The site on this DUF4124 domain-containing protein from Chromatiales bacterium poses a problem of mixed chemistry. An arginine-rich strand region lies beside a helix bearing aliphatic, polar and charged side chains, so a binder must cover nonpolar surface without leaving charges or backbone groups buried and unpaired. All structures and changes in binding described here come from computation, not experiment.

The target sequence is: MRALILLTGIASLCVMSNSAAQVVYKWIDADNVTHFSAQPPNGTDVERTTIKIRHTNRQALADRSKAAAAQNAAVTTRKQHEAEQAAENKTRAEKDRLIRADNCAKARTRLLTYNSARRLYRPLENGERKYLSDEELDNERAKAQKLVTDWCD

The starting design, a 92-residue minibinder, is: DETFGVEMDPSDLVKILVQILKQLIEVIEENDDETEEFKEIIERYLKILERLEKYLPKGKKIIVIAFIQNAEGVDDKSAVIPFLREFIKALQ

Predicted structure:
């Protein structure tokens, strides 16, 4: 069964603080190196400090630089997409014009051929010919005319 | 689509072939792309010529076969159109 067991065993130690500040211990070791920790080291000179969550001038500059880089990347991506779409549209349009011109030429050739022919026939396996009736020939000529209409604007 | 055999006077068939070649020239002239699309056009028209070739008189059939053989090496638009015009002249 799908038991939605929300692990709401959040024994959140809700220290109700009226400030955004958090307590952090700062000390300098024997090598003159500055350390920060959530717990104090034993037996050392410890400077307690409160780190306020705010942006410095350096952070604000980095945020603006990051935002500018993101905007430039978005503009570049959009320009690339637009260029790719334009190239695809141009290639598709060129191919479509070629296909129509070729199909128009084929249609006109078929119509001229069927209108000029004395007879059309189906070749049979034994080498004989089954000739189209007058009605079948008229139908094939009409089909050829329709192809011209469809392809040869 | 069903393909039919055709009975017609030889002079009418030669006229049809000449019209096909003139239409091929027009298609090539309208296309600025000289590469793969150009080769596809030539190959499709070669197939049409192969189908019609069967109904030509022997003298004209030889001309069409020679055209097909010589067209295999032509991939430049500036060379193809003069070649097609000479072929039309030879058929007439």
């Amino acid at each position: 069964m799908r038991a939605l067991i929300l692990l709401t065993g959040i024994a959140s130690l809700c220290v109700m603080s009226n400030s955004a500040a958090q307590v952090v211990y700062k000390w300098i070791d024997a090598d003159n190196v500055t350390h920060f920790s959530a717990q104090p080291p034993n037996g050392t000179d410890v400077e307690r400090t409160t780190i306020k969550i705010r942006h410095t001038n350096r952070q604000a500059l980095a945020d603006r630089s990051k935002a500018a880089a993101a905007q430039n990347a978005a503009v570049t991506t959009r320009k690339q997409h637009e260029a790719e779409q334009a190239a695809e549209n141009k290639t598709r349009a060129e191919k479509d014009r070629l296909i129509r011109a070729d199909n128009c030429a084929k249609a006109r050739t078929r119509l001229l051929t069927y209108n000029s022919a004395r007879r059309l026939y189906r070749p049979l396996e034994n080498g004989e010919r089954k000739y189209l009736s007058d009605e079948e020939l008229d139908n094939e000529r009409a089909k050829a005319q329709k192809l011209v209409t469809d392809w040869c604007d | 689509d069903e393909t039919f055999g055709v009975e017609m006077d030889p002079s009418d068939l030669v006229k049809i072939l000449v019209q096909i070649l003139k239409q091929l020239i027009e298609v090539i002239e309208e296309n600025d792309d000289e590469t793969e699309e150009f080769k596809e056009i030539i190959e499709r028209y070669l197939k049409i010529l192969e189908r019609l070739e069967k109904y030509l008189p022997k003298g004209k059939k030889i001309i069409v076969i020679a055209f097909i053989q010589n067209a295999e090496g032509v991939d430049d638009k500036s060379a193809v159109i003069p070649f097609l015009r000479e072929f039309i002249k030879a058929l007439q």

Each round modifies the working design, the best so far, and is judged against it. In what follows, residues numbered up to 92 are the binder's, and higher numbers are the target's.

## Round 1: E2R

E2R reverses a charge in the binder's N-terminal loop, where E2 rests against the target's R122 and forms a salt bridge with it. Predicted affinity is essentially unchanged, and the working design keeps E2. The new arginine puts like charges close together at no evident cost, which suggests that this ion pair contributes little.

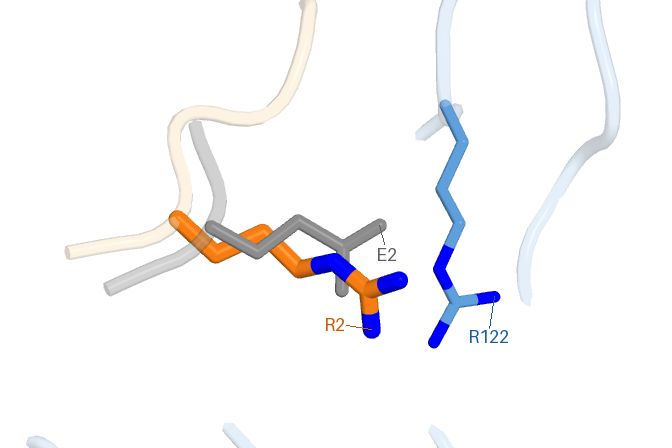
E2R beside the target's R122, with the old side chain in gray, the new one in orange and target residues in blue. Dashes in these pictures mark polar contacts in a single prediction; the text goes by what most predictions agree on, which may be fewer bonds.

## Round 2: F4T

F4T replaces a ring in the same loop that sits against the target's L120, R122, L132 and E140. Predicted binding is weaker, so F4 stays. The variant has no reliably modelled position on the target. Threonine is probably too small and polar to cover the leucines and the aliphatic stems of the charged residues.

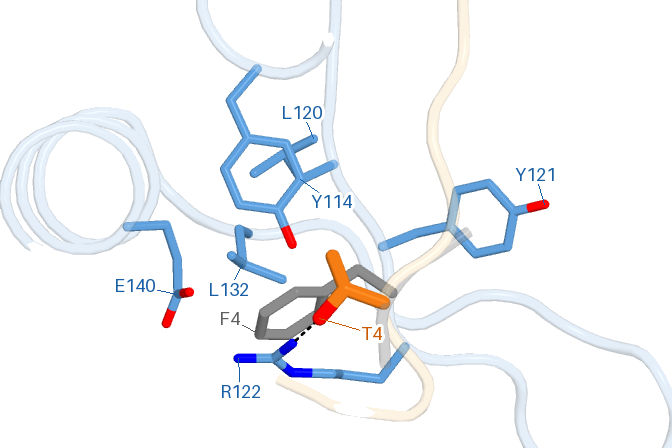
F4T with target residues Y114, L120, Y121, R122, L132 and E140.

## Round 3: G5E

G5E adds a side chain to the binder's strand, where G5 makes a backbone hydrogen bond with the target's Y121. The replacement is predicted to be tolerated but brings no gain, and is not kept. E5 preserves the bond and lies against Y121 and P123. The binder picks up contacts with Y114 and S116 while losing others with A101 and T109. Strand pairing here evidently does not require glycine.

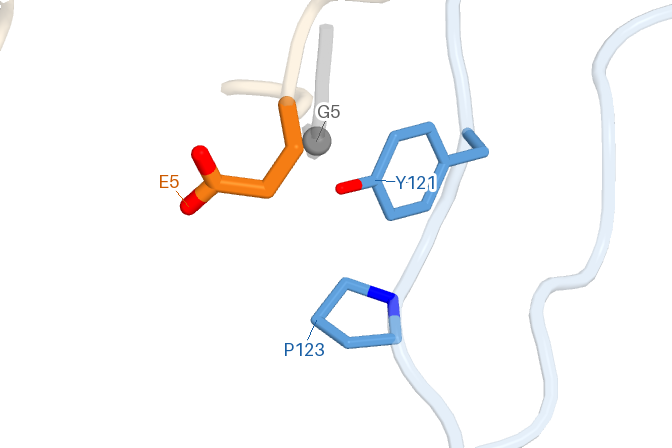
G5E with the target's Y121 and P123.

## Round 4: V6R, E7Q, M8F and Y45K

This round combines V6R, E7Q, M8F and Y45K. V6 contacts the target's T113, A117 and L120, M8 meets A117, and Y45, in the second helix, grazes D102 and A105. E7 pairs its backbone with R118 and R119, forms salt bridges with R119 and R129, and lies against Y121 and Y131, hydrogen bonding to the latter.

Predicted affinity falls steeply, and the set is discarded. No dependable complex emerges. Neutralizing E7 and placing arginine on a largely nonpolar patch are both plausible causes, but their effects cannot be separated.

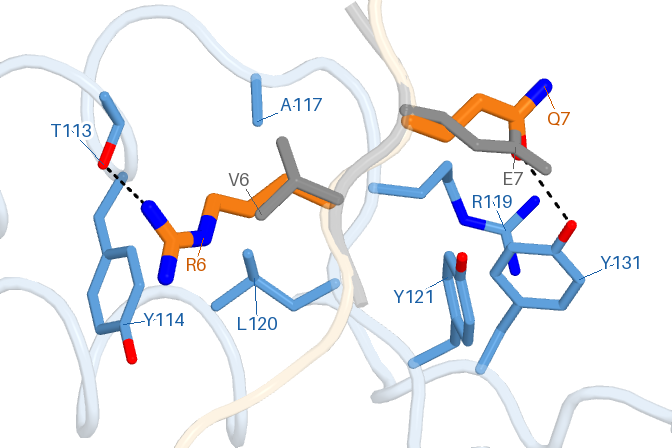
E7Q and V6R with target residues including T113, A117, R119, L120 and Y131.

## Round 5: G5F, E7R, I16V and E30L

G5F and E7R alter the strand residues that pair with the target's Y121, R118 and R119. In the first helix, I16V shortens a side chain touching L112 and T113, and E30L replaces one that only brushes A101. The result is a large predicted loss, and none is retained. The binding geometry becomes uncertain. R7 would face the arginines that E7 complements, making repulsion a likely contributor, though the other replacements may share the blame.

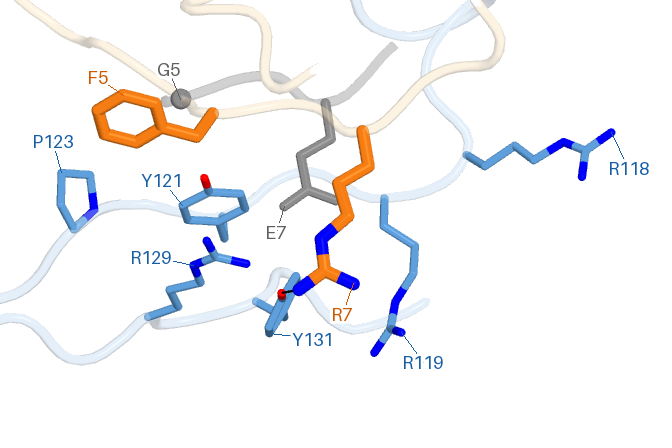
E7R and G5F with target residues including R119, Y121, R129 and Y131.

## Round 6: E7M, M8A, I41F and R44P

E7M removes the carboxylate facing the target's R119 and R129, and M8A trims the side chain on A117. In the second helix, I41F changes a contact with L98, while R44P replaces an arginine that pairs with D102 and lies near K106. The combination is predicted to be severely damaging and is dropped. With no trustworthy model of the complex, the cause remains open: methionine cannot form salt bridges, and proline may also disrupt the helix.

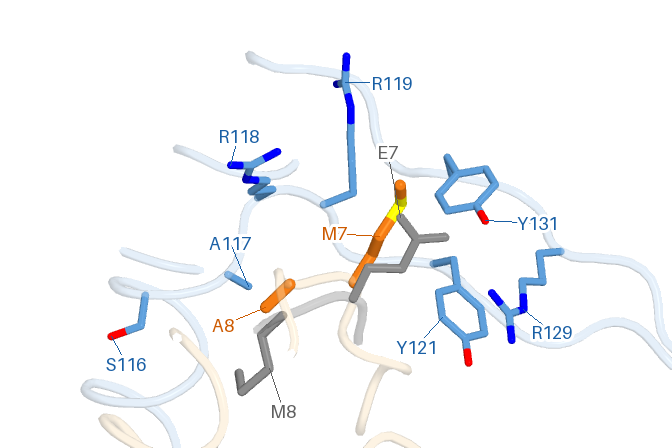
E7M and M8A with target residues including A117, R118, R119 and R129.

## Round 7: F4V, G5R, E7K and I20N

F4V shrinks the side chain on the target's L120 and L132, G5R and E7K put positive charges in the strand that pairs with R118, R119 and Y121, and I20N makes a contact with T109 polar. Predicted binding is much weaker, leaving the working design as it was. The variant cannot be placed with confidence. Lost nonpolar contact and repulsion from the target's arginines could both contribute.

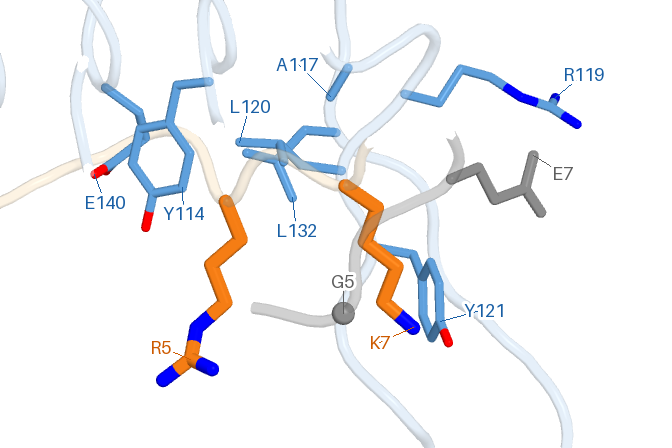
E7K and G5R, with the variant laid onto the earlier design's pose, near target residues including R119, L120 and Y121.

## Round 8: E7Y

E7Y is made alone, replacing the glutamate that contacts the target's R119, R129, Y121 and Y131. Predicted affinity falls, and E7 is retained. Again the complex is poorly defined. Tyrosine can stack and hydrogen bond but carries no negative charge, so the carboxylate probably matters, although added bulk may also interfere. This fits the predicted losses in the combinations containing Q7, R7, M7 or K7.

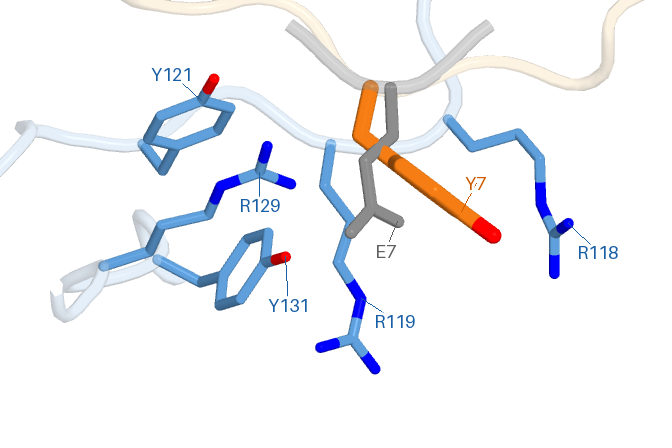
E7Y with the target's R118, R119, Y121, R129 and Y131.

## Round 9: I41L

I41L exchanges isomers at a second-helix position that touches the target's L98. Predicted binding holds steady, and the working design keeps I41. The leucine contacts D102 instead, suggesting some latitude in the shape of this aliphatic side chain.

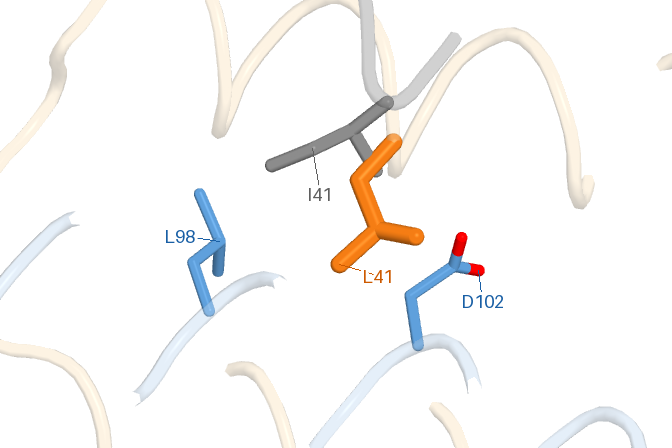
I41L with the target's L98 and D102.

## Round 10: Q19E

Q19E turns an amide into a carboxylate in the first helix, where Q19 rests on the target's L112. The replacement is predicted to be advantageous and enters the working design. E19 still touches L112, and the binder's F38 now reaches L98. Extra negative charge may suit this arginine-rich site, but no new salt bridge appears, and the contacts do not clearly explain the gain.

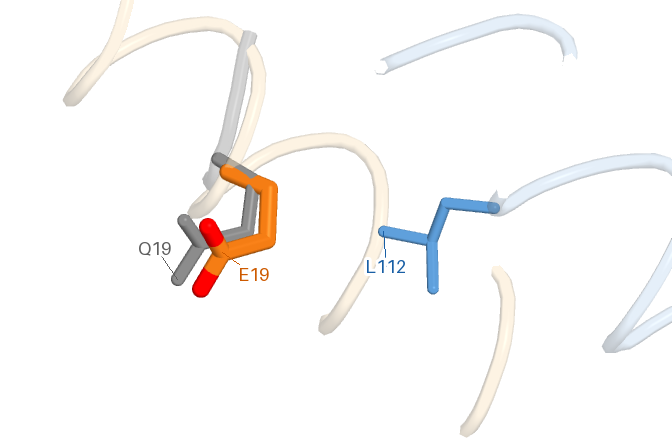
Q19E with the target's L112.

## Round 11: F4Y, V6F, I20V and Q23M

F4Y adds a hydroxyl to the ring lying against the target's L120, Y121, R122, L132 and E140. V6F enlarges the side chain on T113, A117 and L120, I20V shortens the one on T109, and Q23M replaces an amide that touches A105 and hydrogen bonds to T109. Predicted affinity rises sharply, and all four are carried forward.

Y4 keeps the ring's contacts and adds hydrogen bonds to R122 and E140. F6 rests on T113, V20 stays on T109, and M23 lies against R108. The binder also shifts: M8 reaches S116 and E37 forms a salt bridge with R97, though E34 approaches the like-charged E94. Contacts of E7 with Y121, I16 with T113 and E19 with L112 disappear. A hydroxyl that satisfies polar groups around an already seated ring is an attractive explanation, but no replacement can be credited individually.

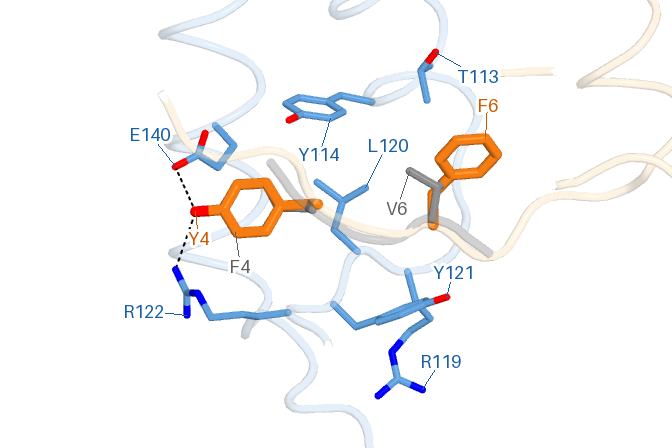
F4Y and V6F with target residues including T113, L120, Y121, R122 and E140.

## Round 12: E53S

E53S shortens a second-helix residue with no persistent target contact. Predicted affinity stays level, and the replacement is not adopted. S53 is likewise out of contact, which probably explains the indifference, although the binder's I48 now touches the target's K106.

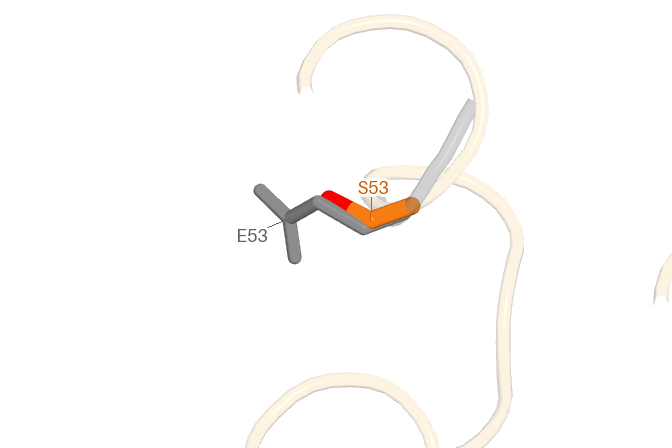
E53S, with no target residue close enough to be drawn.

## Round 13: E2L

E2L removes the loop carboxylate that pairs with the target's R122. There is no appreciable predicted gain or loss, so E2 remains. Leucine makes no lasting contact. Together with E2R, this suggests that the salt bridge is dispensable.

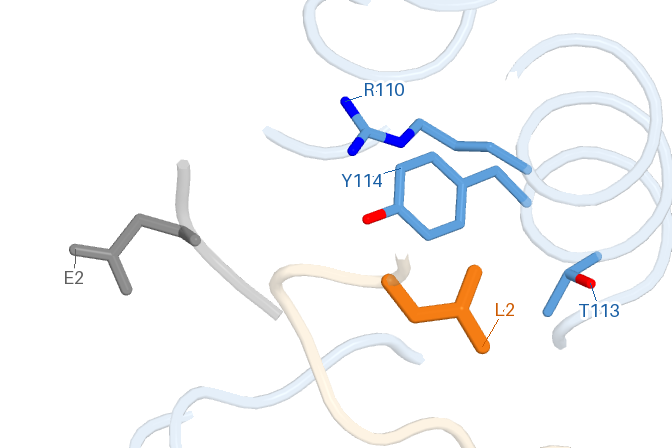
E2L, with the old binder laid onto the new pose, near the target's R110, T113 and Y114.

## Round 14: D12T

D12T neutralizes a first-helix residue that skims the target's S116. It is predicted to be tolerated, without displacing the working design. Threonine touches S116 just as lightly, so the contact seems too marginal to distinguish the side chains.

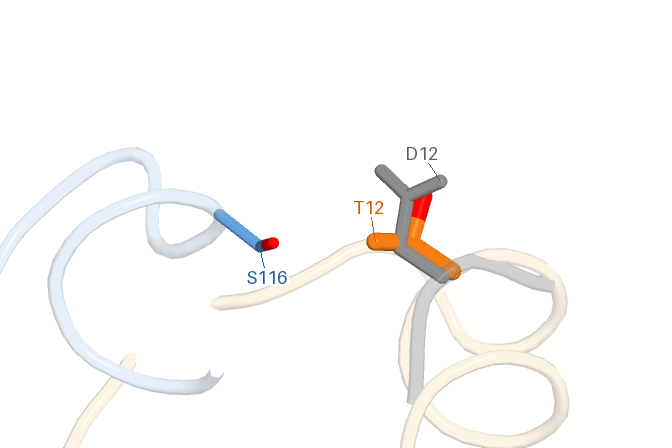
D12T with the target's S116.

## Round 15: K61R

K61R exchanges basic residues at a third-helix position that has no regular contact with the target. Predicted binding is about the same, and K61 stays. Arginine keeps the charge and also makes no stable contact, so little effect would be expected.

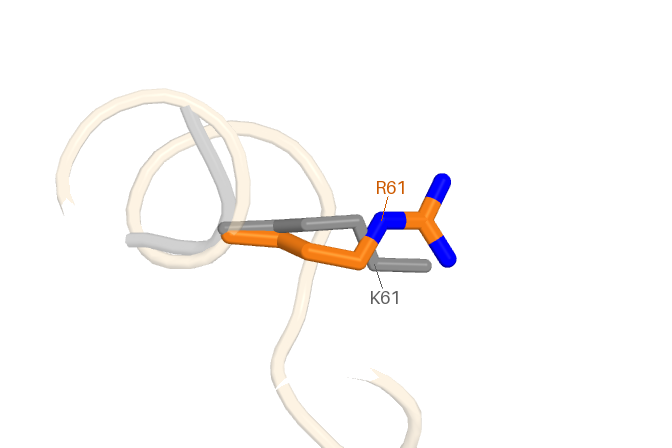
K61R, with no target residue near enough to be drawn.

## Round 16: D1N

D1N neutralizes the binder's first side chain, which forms a salt bridge with the target's R110. Predicted affinity scarcely moves, and D1 is kept. N1 has no sustained contact. An ion pair at a chain end, probably mobile and solvated, appears to be worth little.

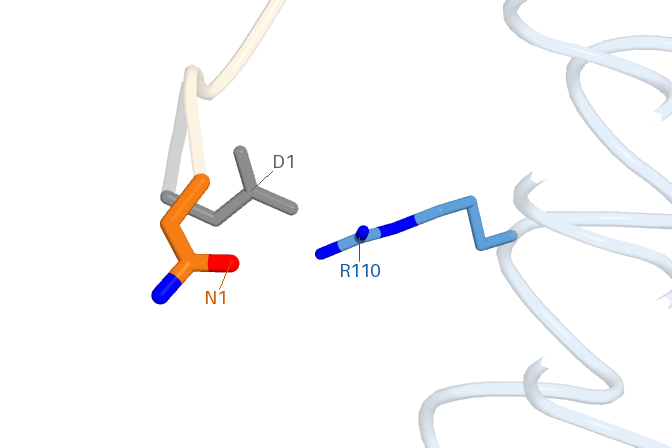
D1N with the target's R110.

## Round 17: D12H

D12H places an imidazole at the binder position that glances off the target's S116. The replacement is predicted to be neutral and is not taken up. H12 remains in faint contact with S116, while the binder's D9 loses its salt bridge with R118. Neither that pair nor the charge at position 12 appears essential.

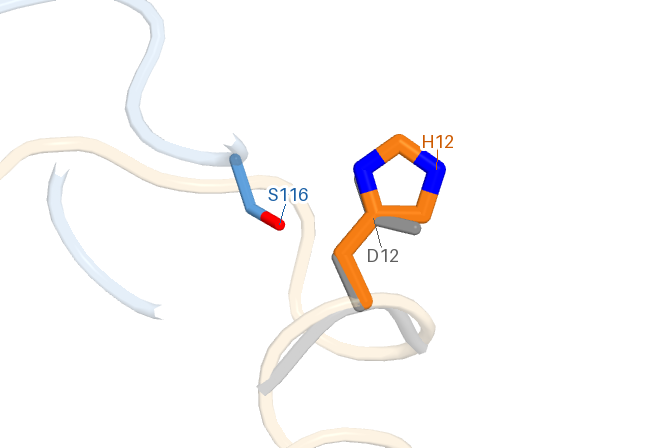
D12H with the target's S116.

## The resulting design

The best design overall is the working design from round 11, carrying F4Y, V6F, Q19E, I20V and Q23M. Its predicted binding is much stronger than that of the starting design, and its interface is modelled with confidence.

Its sequence is: DETYGFEMDPSDLVKILVEVLKMLIEVIEENDDETEEFKEIIERYLKILERLEKYLPKGKKIIVIAFIQNAEGVDDKSAVIPFLREFIKALQ

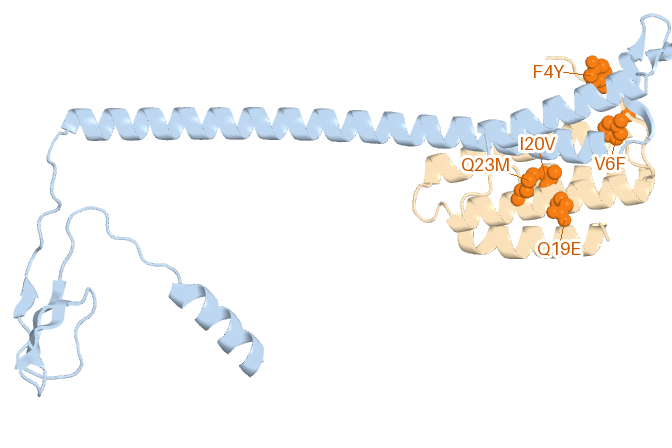
The final complex, with the target in pale blue, the binder in pale orange and side chains that differ from the start as orange spheres.

## What the target asks of a binder

The predictions favor a short binder strand that pairs its backbone with the target's R118, R119 and Y121, supported by an aromatic ring at position 4 and glutamate at position 7. The ring covers L120 and L132, and as tyrosine it also hydrogen bonds to R122 and E140. The glutamate engages R129 and Y131.

Along the target's helix, the favored design presents mostly nonpolar side chains: F6 and M8 on T113, I16 on L112, V20 on T109, M23 on R108 and I41 on L98. F6, V20 and M23 are supported only as a set with Y4, whereas glutamate at position 19 gives a predicted gain alone. E37 and R44 add salt bridges with R97 and D102, though their individual worth is untested.

The replacements tried alone at binder positions 1, 2, 5, 12, 41, 53 and 61 make little predicted difference. The predictions argue against a small side chain at position 4 and against giving up the carboxylate at position 7, and every combination that adds positive charge to the binder's strand is predicted to bind far more weakly.